Q: The target is a bacterial cold shock domain-containing protein: MATGTIKKLVGDRGFGFIQTEDGSDIFFHRSQVEGDAFDTLREGQTVSYEKGTDPRRGKPQAEKVSPA

The starting binder is a nanobody, numbered sequentially along its chain: QVQLQESGGGLVQAGGSLRLSCAASGRTISDYSMGWFRKAPGKEREFVAAITFYGGETYYADSVKGRFAFSRDNAKNTVYLQMNSLKPEDTAVYYCVAIDMSTLRYRDESEVDYWGQGTQVTVSS

Computed backbone of the complex, before any changes:
């Protein structure tokens, strides 16, 4: 379980980016936000997440995203 | 898999203009931030410009700001770099790049997923 800050939301396309503690960025899709709560998220908000890999793209993604 | 093919390079006199094109194939570029890097002889490869996959925001290296304009045409799967007021120091091989939407660090060449073959731009004095 890791903590980061929402850096960018692309709400009309259903994804966003979390700035990790080490200063990098990690992508997440709305389907990875717990409780169907994607639309409640705001840029600058602290969230908890797990590091994962999108099996379709083979790229890093955040999973189990929730307010911290 | 994305293949990138640059065109539009060549020889131009200082003060002139060139328009570079980069046609993508294999996948649509709508999910990629697109960019240009350049490599001059004896210098490190450097960031030139980027256009984000979301919202079409453009960013430029300070050395080209105000002279270069980057645009994308998702319907043609192509991006363009309009280069105006060219200077001899703009002489370089220009590389089109694609960066997956999973990163916002498009100035960092280590984040580039796909590189084009490069096109030579030569600006004579």
């Amino acid at each position: 379980m890791a903590t980061g800050t929402i850096k960018k939301l692309v709400g009309d396309r259903g994804f966003g980016f979390i700035q990790t503690e080490d200063g990098s960025d990690i992508f997440f899709h709305r389907s990875q936000v717990e409780g169907d709560a994607f639309d409640t998220l705001r840029e600058g908000q602290t969230v908890s997440y797990e590091k994962g890999t999108d099996p379709r793209r083979g790229k890093p993604q955040a999973e189990k995203v929730s307010p911290a | 898999q994305v293949q990138l093919q640059e065109s539009g390079g060549g020889l131009v006199q200082a003060g002139g203009s060139l328009r570079l094109s980069c046609a993508a194939s294999g996948r649509t570029i709508s999910d990629y931030s697109m960019g240009w890097f350049r490599k001059a002889p004896g210098k490190e490869r450097e960031f030139v410009a980027a256009i984000t996959f979301y919202g079409g925001e453009t960013y430029y290296a300070d050395s080209v700001k105000g002279r270069f304009a980057f645009s994308r045409d998702n319907a043609k799967n192509t991006v363009y770099l309009q280069m105006n007021s060219l200077k001899p120091e703009d002489t370089a091989v220009y590389y089109c790049v694609a960066i997956d939407m999973s990163t916002l660090r498009y100035r960092d060449e280590s984040e580039v997923d796909y590189w084009g073959q490069g096109t030579q731009v030569t600006v004579s004095s």

A: All structures and binding outcomes here are computed predictions, not laboratory measurements.

Q: Would the binder mutation Leu104Trp leave binding unaffected?

A: No, predicted binding drops. Leu104, in CDR3, rests against the target's Lys7 and Phe17. With tryptophan the binder cannot be placed reliably, possibly because the bulky indole does not fit there. The starting design remains the incumbent, the best so far.

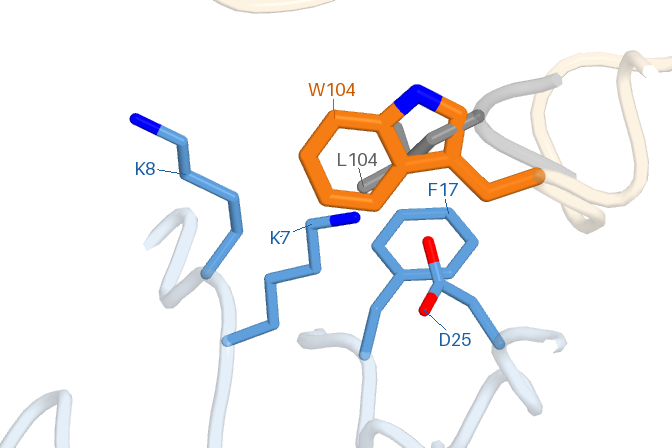
Leu104Trp near target Lys7 and Phe17, with the old side chain gray, the new one orange and target residues blue. The close-ups each come from a single predicted structure, whose polar contacts are dashed; the text follows the consensus of the predictions, so the two can differ.

Q: Does the Phe53Leu, Asp100Leu variant bind more tightly than the incumbent?

A: No, it is predicted to bind less tightly. In CDR2, Phe53 lies against target Phe15 and makes a backbone hydrogen bond to Arg13, while CDR3's Asp100 forms a salt bridge with target Arg57. Losing the ring and the charge may go uncompensated, but no dependable structure shows what the leucines do.

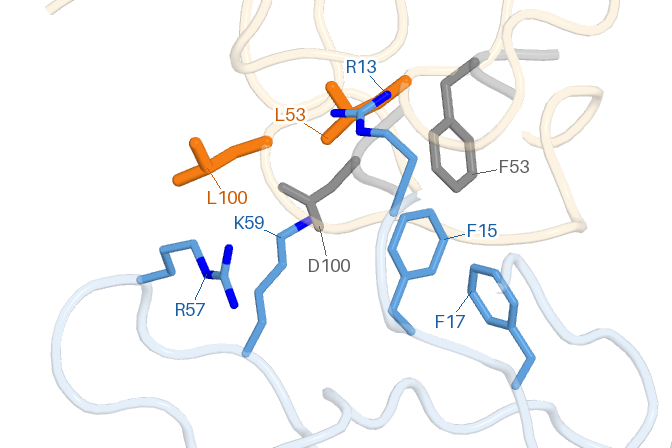
Phe53Leu and Asp100Leu with target Arg13, Phe15, Arg57 and Lys59.

Q: Do Tyr54Phe, Asp100Ser, Leu104Ile and Asp113Tyr together disrupt association?

A: Yes, modelled association is disrupted. The binder gives up the aspartates that pair with target Arg57 and Lys59, a plausible cost. It also loses Tyr54's hydroxyl and reshapes position 104, and with its placement uncertain, no single mutation can be blamed.

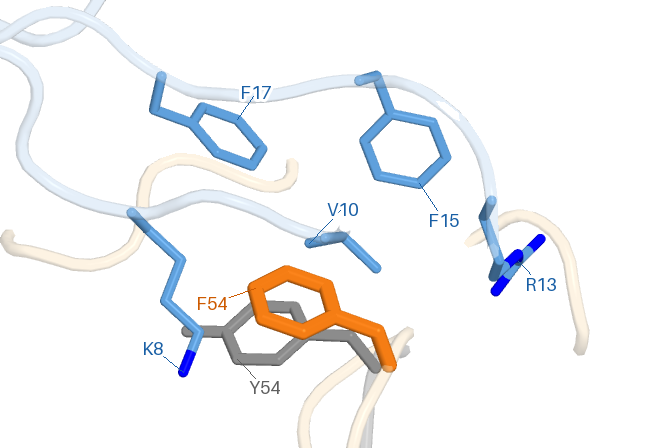
Tyr54Phe overlaid on the earlier pose, near target Lys8 and Val10.

Q: Is it true that Phe53Ser, Tyr54Leu, Asp100Ser and Ser102Val would leave binding unchanged?

A: No, binding is expected to fall. CDR2 loses the rings covering target Phe15, Lys8 and Val10, and CDR3 loses its salt bridge to Arg57. Smaller side chains probably bury less of that surface, though no clear binding arrangement emerges.

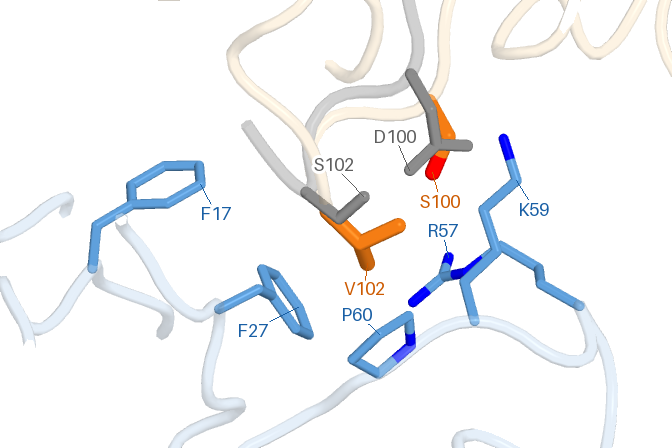
Ser102Val and Asp100Ser with target Phe27, Arg57 and Lys59.

Q: Does Ser102Arg alone tighten binding?

A: No, predicted binding is about as tight, so the incumbent stays. Serine touches only target Phe27, whereas arginine also reaches Arg57 and Lys59 and forms a salt bridge with target Asp54. Those gains may be offset by its positive charge lying close to Arg57, and by binder Phe53 losing its backbone hydrogen bond to Arg13.

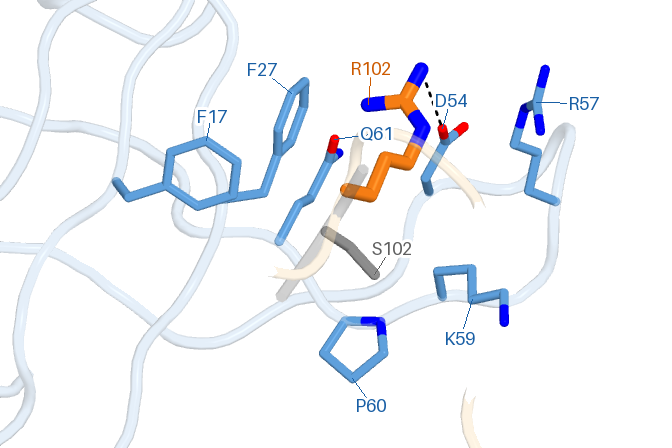
Ser102Arg among target Phe27, Asp54, Arg57 and Lys59.

Q: Does combining Phe53Leu, Asp100Leu, Met101Ile and Ser102Tyr disrupt association?

A: No, computed association is promoted, and this variant becomes the incumbent. Tyr102 packs against target Phe27, Asp54, Arg57 and Lys59 and hydrogen-bonds to Asp54, offering arginine's reach without its charge. Ile101 keeps methionine's contact with target Phe27 and adds Phe15. Leu53 still meets Phe15, while Leu100 gives up the salt bridge and only grazes target Lys59. Since those leucines fare worse by themselves, the gain probably involves position 101, 102 or both.

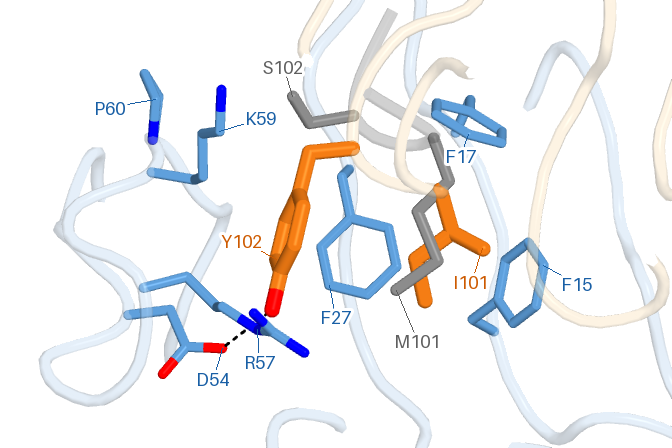
Ser102Tyr and Met101Ile with target Phe15, Phe27, Asp54 and Arg57.

Q: Would Tyr54Trp in this binder leave binding unaffected?

A: No, predicted binding rises, and the mutation is carried forward. The incumbent's tyrosine covers target Lys8, Val10 and Phe15, and tryptophan extends that coverage to Phe17. The larger ring presumably buries more of the hydrophobic strand surface, outweighing the loss of binder Asp31's salt bridge with target Arg13.

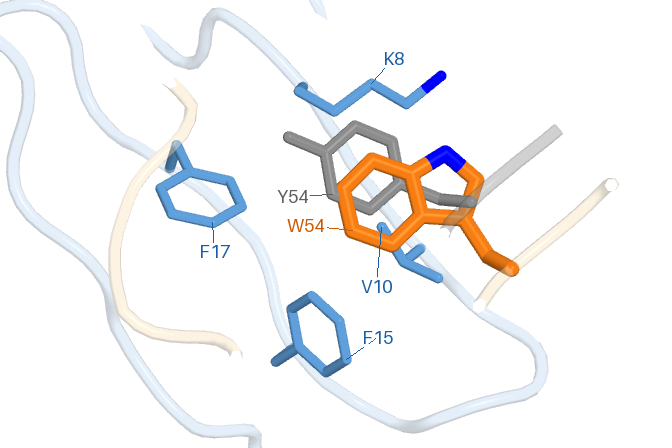
Tyr54Trp against target Lys8, Val10, Phe15 and Phe17.

Q: Does the Ser30Gln, Ile101Val, Leu104Ile, Arg105His variant bind more tightly than the incumbent?

A: No, far less tightly in the prediction. Binder Arg105 pairs with target Asp25, a salt bridge that the shorter, mostly neutral histidine is unlikely to keep. Isoleucine's different branching at 104 may also fit poorly against target Phe17. Without a trustworthy structure, both remain inferences.

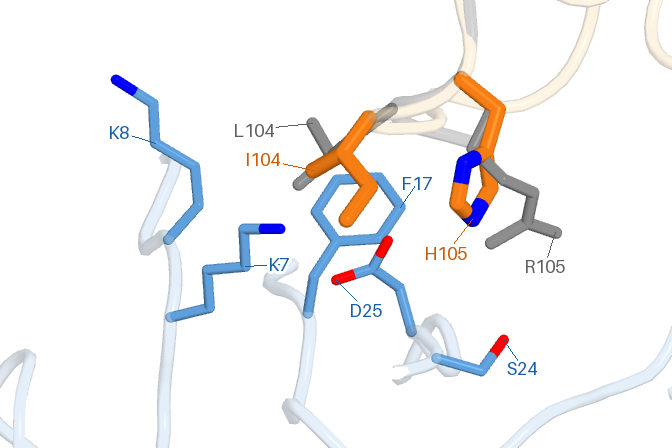
Leu104Ile and Arg105His overlaid on the earlier pose, near target Lys7, Phe17 and Asp25.

Q: Do Ser30Glu, Leu53His, Leu104Phe and Asp113Gly interfere with association?

A: Yes, modelled association is severely disrupted. The binder puts a more polar group by target Phe15, adds bulk by Lys7 and Phe17, and removes the acid that pairs with Lys59. Any of these could matter, as the new contacts are unresolved.

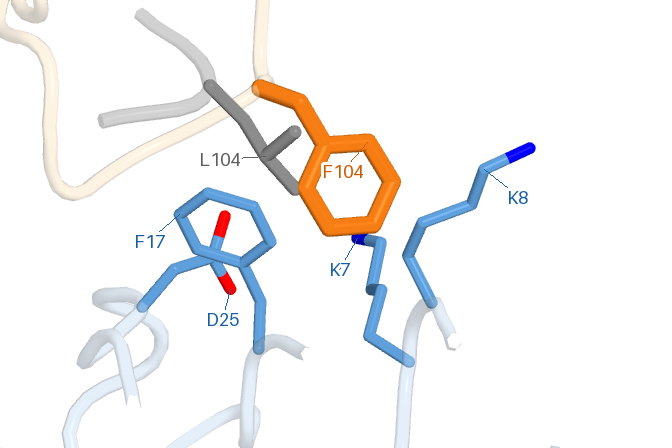
Leu104Phe beside target Lys7 and Phe17.

Q: Is it true that Tyr102Phe with Arg105Gln would leave binding as it is?

A: No, predicted binding drops sharply. Phenylalanine lacks the hydroxyl that bonds to target Asp54, and glutamine lacks the charge that pairs with target Asp25. The complex is too uncertain to inspect, but at least one of these polar links seems important.

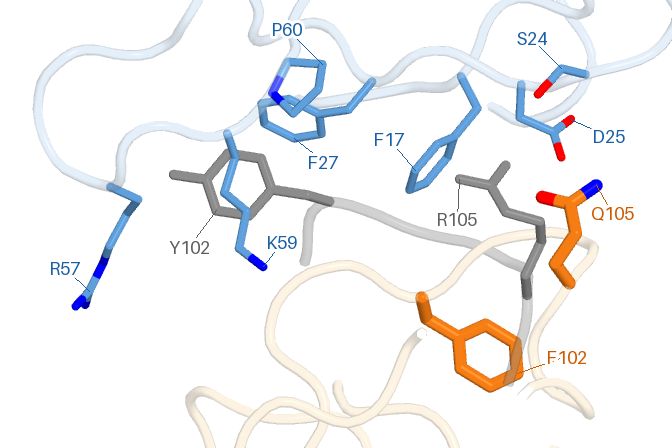
Tyr102Phe and Arg105Gln overlaid on the earlier pose, near target Asp25 and Phe27.

Q: Does the Ser30Ile, Ile101Val variant hold the target more tightly?

A: Yes, it is predicted to, and it becomes the incumbent. Ile30 in CDR1 keeps the backbone hydrogen bond to target Arg13, and Val101 still touches Phe15 and Phe27, so their own contacts do not explain the gain. Binder Asp31 regains its salt bridge with Arg13, which may contribute.

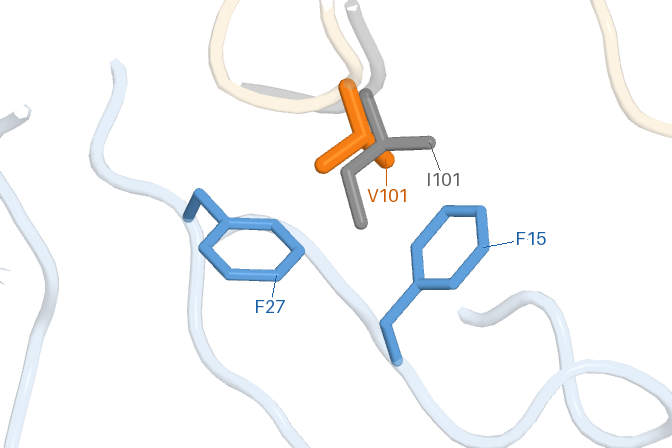
Ile101Val beside target Phe15 and Phe27.

Q: Do Ile30Leu, Tyr102Phe, Thr103Ile and Arg105Gln disrupt association?

A: Yes, computed association is much weaker. The groups that bond to target Asp54 and Asp25 are again removed, which may be explanation enough. Binder Thr103 only brushes target Phe17, and with no settled placement, the effects at 30 and 103 are unknown.

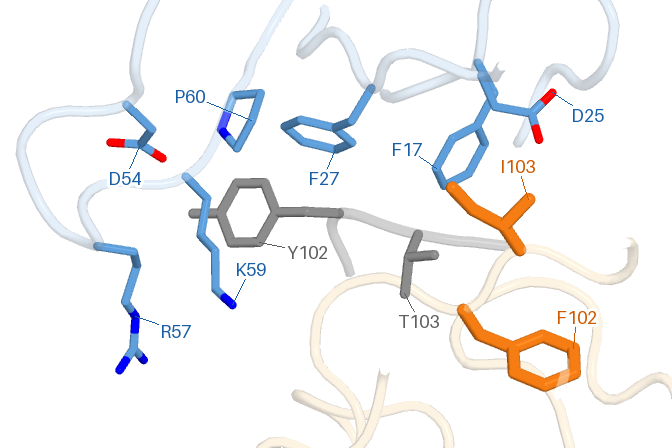
Tyr102Phe and Thr103Ile overlaid on the earlier pose, near target Phe17, Phe27 and Asp54.

Q: Would Leu104Ala by itself leave binding unaffected?

A: No, expected binding falls steeply. The variant has no reliable bound structure, but alanine's methyl group is probably too short to replace leucine against target Lys7 and Phe17. As the only mutation, it shows how much the prediction depends on this side chain.

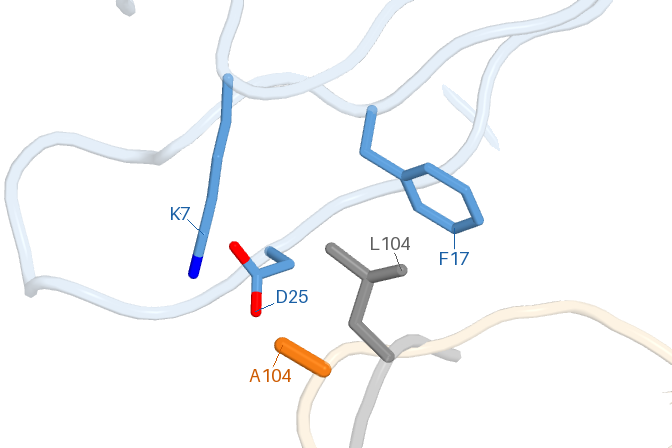
Leu104Ala overlaid on the earlier pose, near target Lys7 and Phe17.

Q: Does Leu104Trp give tighter binding when made in the present incumbent?

A: No, predicted binding is far weaker. Leucine's packing on target Lys7 and Phe17 again gives way to an ill-defined complex. With both alanine and tryptophan disfavored, this site appears to need a particular size and shape as well as hydrophobicity.

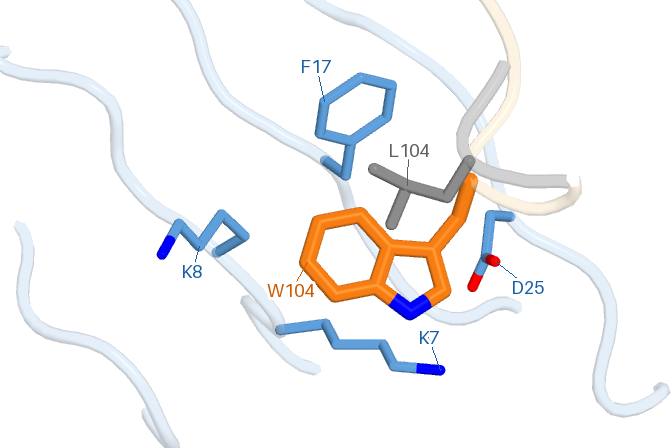
Leu104Trp with target Lys7, Lys8, Phe17 and Asp25.

Q: Is association disrupted by Ile30Phe, Tyr32Gly, Trp54Phe and Val101Thr?

A: Yes, heavily, according to the prediction. The binder's ring at 54 shrinks, threonine brings a hydroxyl to a position facing target Phe15 and Phe27, and glycine may loosen CDR1, where Tyr32 skims target Arg57. These are only candidate causes, since the variant's position on the target is unclear.

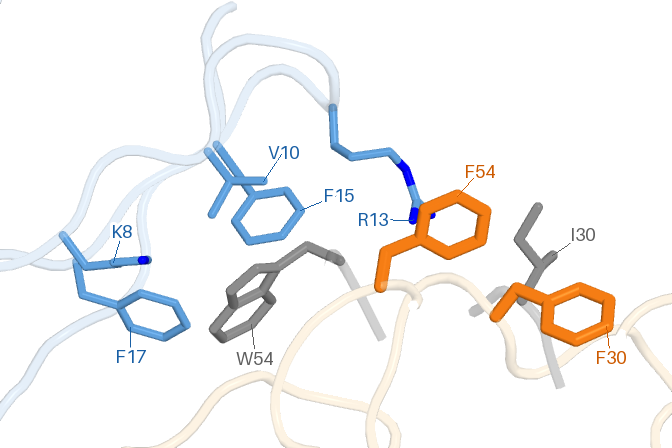
Trp54Phe and Ile30Phe overlaid on the earlier pose, near target Val10, Arg13 and Phe15.

Q: Would Trp54Tyr, Val101Met, Leu104Ile and Glu111Lys leave binding unchanged?

A: No, modelled binding drops greatly. Tyr54 retains only target Val10 from tryptophan's patch. Met101 loses Phe15 and Phe27 and scarcely reaches Phe17, and Ile104 makes no lasting contact. Binder position 111 has no steady contact before or after, so the loss of hydrophobic packing is the likelier cause.

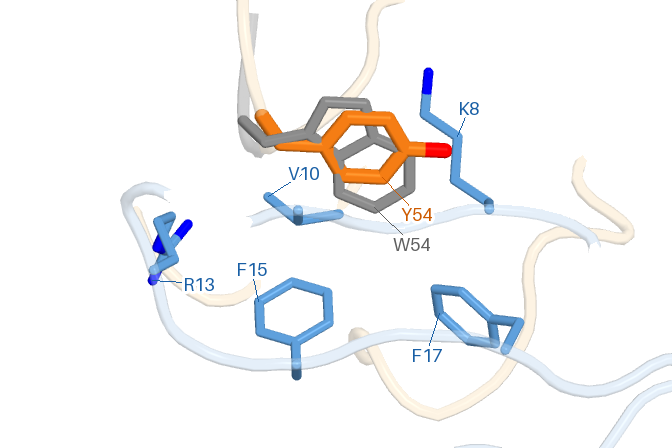
Trp54Tyr with target Lys8, Val10, Phe15 and Phe17.

Q: Does the Ile30Glu, Leu100Glu, Tyr102Gln, Thr103Phe variant bind more tightly than the incumbent?

A: No, it is computed to bind far less tightly. Glutamate could in principle pair with target Arg57, which Leu100 now rests against, but no credible structure supports that. Removing Tyr102's ring from target Phe27 and its neighbors is a plausible cost, though it is not isolated here.

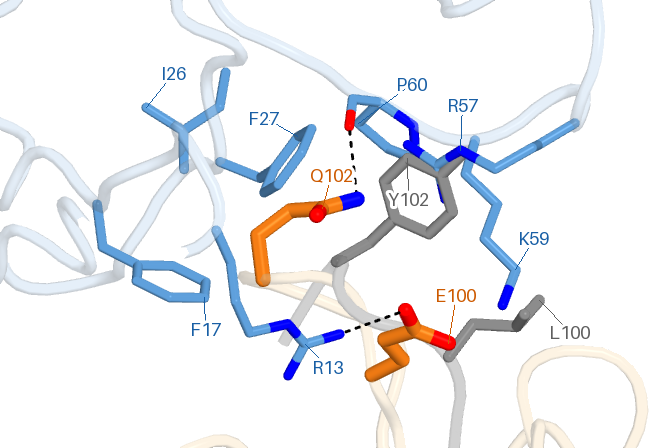
Tyr102Gln and Leu100Glu with target Phe27, Arg57 and Lys59.

Q: Do Ile30Val, Leu53Arg, Leu100Ile and Leu104Tyr disrupt association?

A: Yes, predicted association is strongly disrupted. Arg53 would bring positive charge near target Arg13, and Tyr104 puts another large ring where leucine meets Lys7 and Phe17. Repulsion and crowding are both possible, but the new geometry is undetermined.

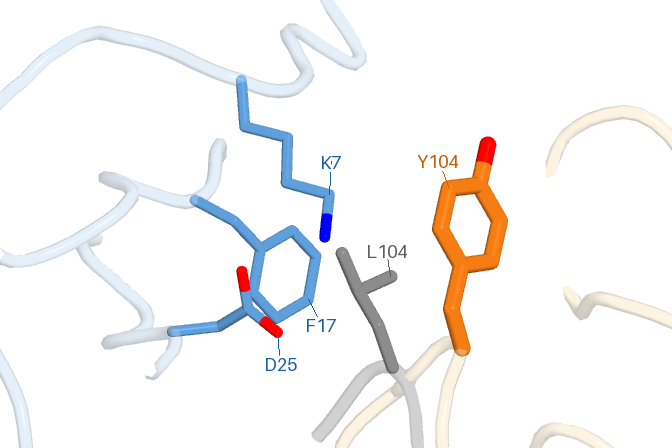
Leu104Tyr overlaid on the earlier pose, near target Lys7 and Phe17.

Q: Which design is best overall?

A: The one carrying Ser30Ile, Phe53Leu, Tyr54Trp, Asp100Leu, Met101Val and Ser102Tyr: QVQLQESGGGLVQAGGSLRLSCAASGRTIIDYSMGWFRKAPGKEREFVAAITLWGGETYYADSVKGRFAFSRDNAKNTVYLQMNSLKPEDTAVYYCVAILVYTLRYRDESEVDYWGQGTQVTVSS

It is predicted to bind far better than the starting design, with moderate confidence in the modelled interface.

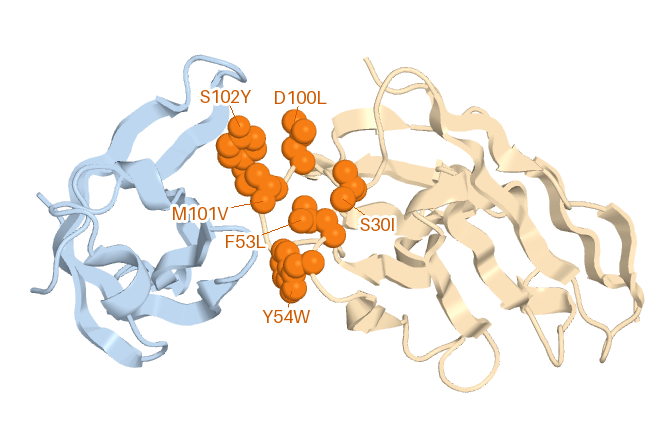
The final complex, with the target pale blue, the binder pale orange and side chains that differ from the start as orange spheres.

Q: What does this target want from a binder?

A: The predictions favor hydrophobic cover for the target's Phe15, Phe17 and Phe27. On the binder, that means a broad tryptophan at 54 and leucine at 104, each supported by single mutations. Leu53, a compact branched residue at 101 and a tyrosine at 102 that also bonds to target Asp54 are supported only in combination.

Around that core, the favored design pairs binder Asp31, Glu57 and Asp113 with target Arg13, Lys8 and Lys59 respectively, and binder Arg105 with target Asp25. Positions 30 and 53 add backbone hydrogen bonds to Arg13.

The predictions disfavor shrinking or enlarging Leu104, and removing Tyr102's hydroxyl together with Arg105's charge. Positive charge at 102, beside target Arg57, brings no expected gain.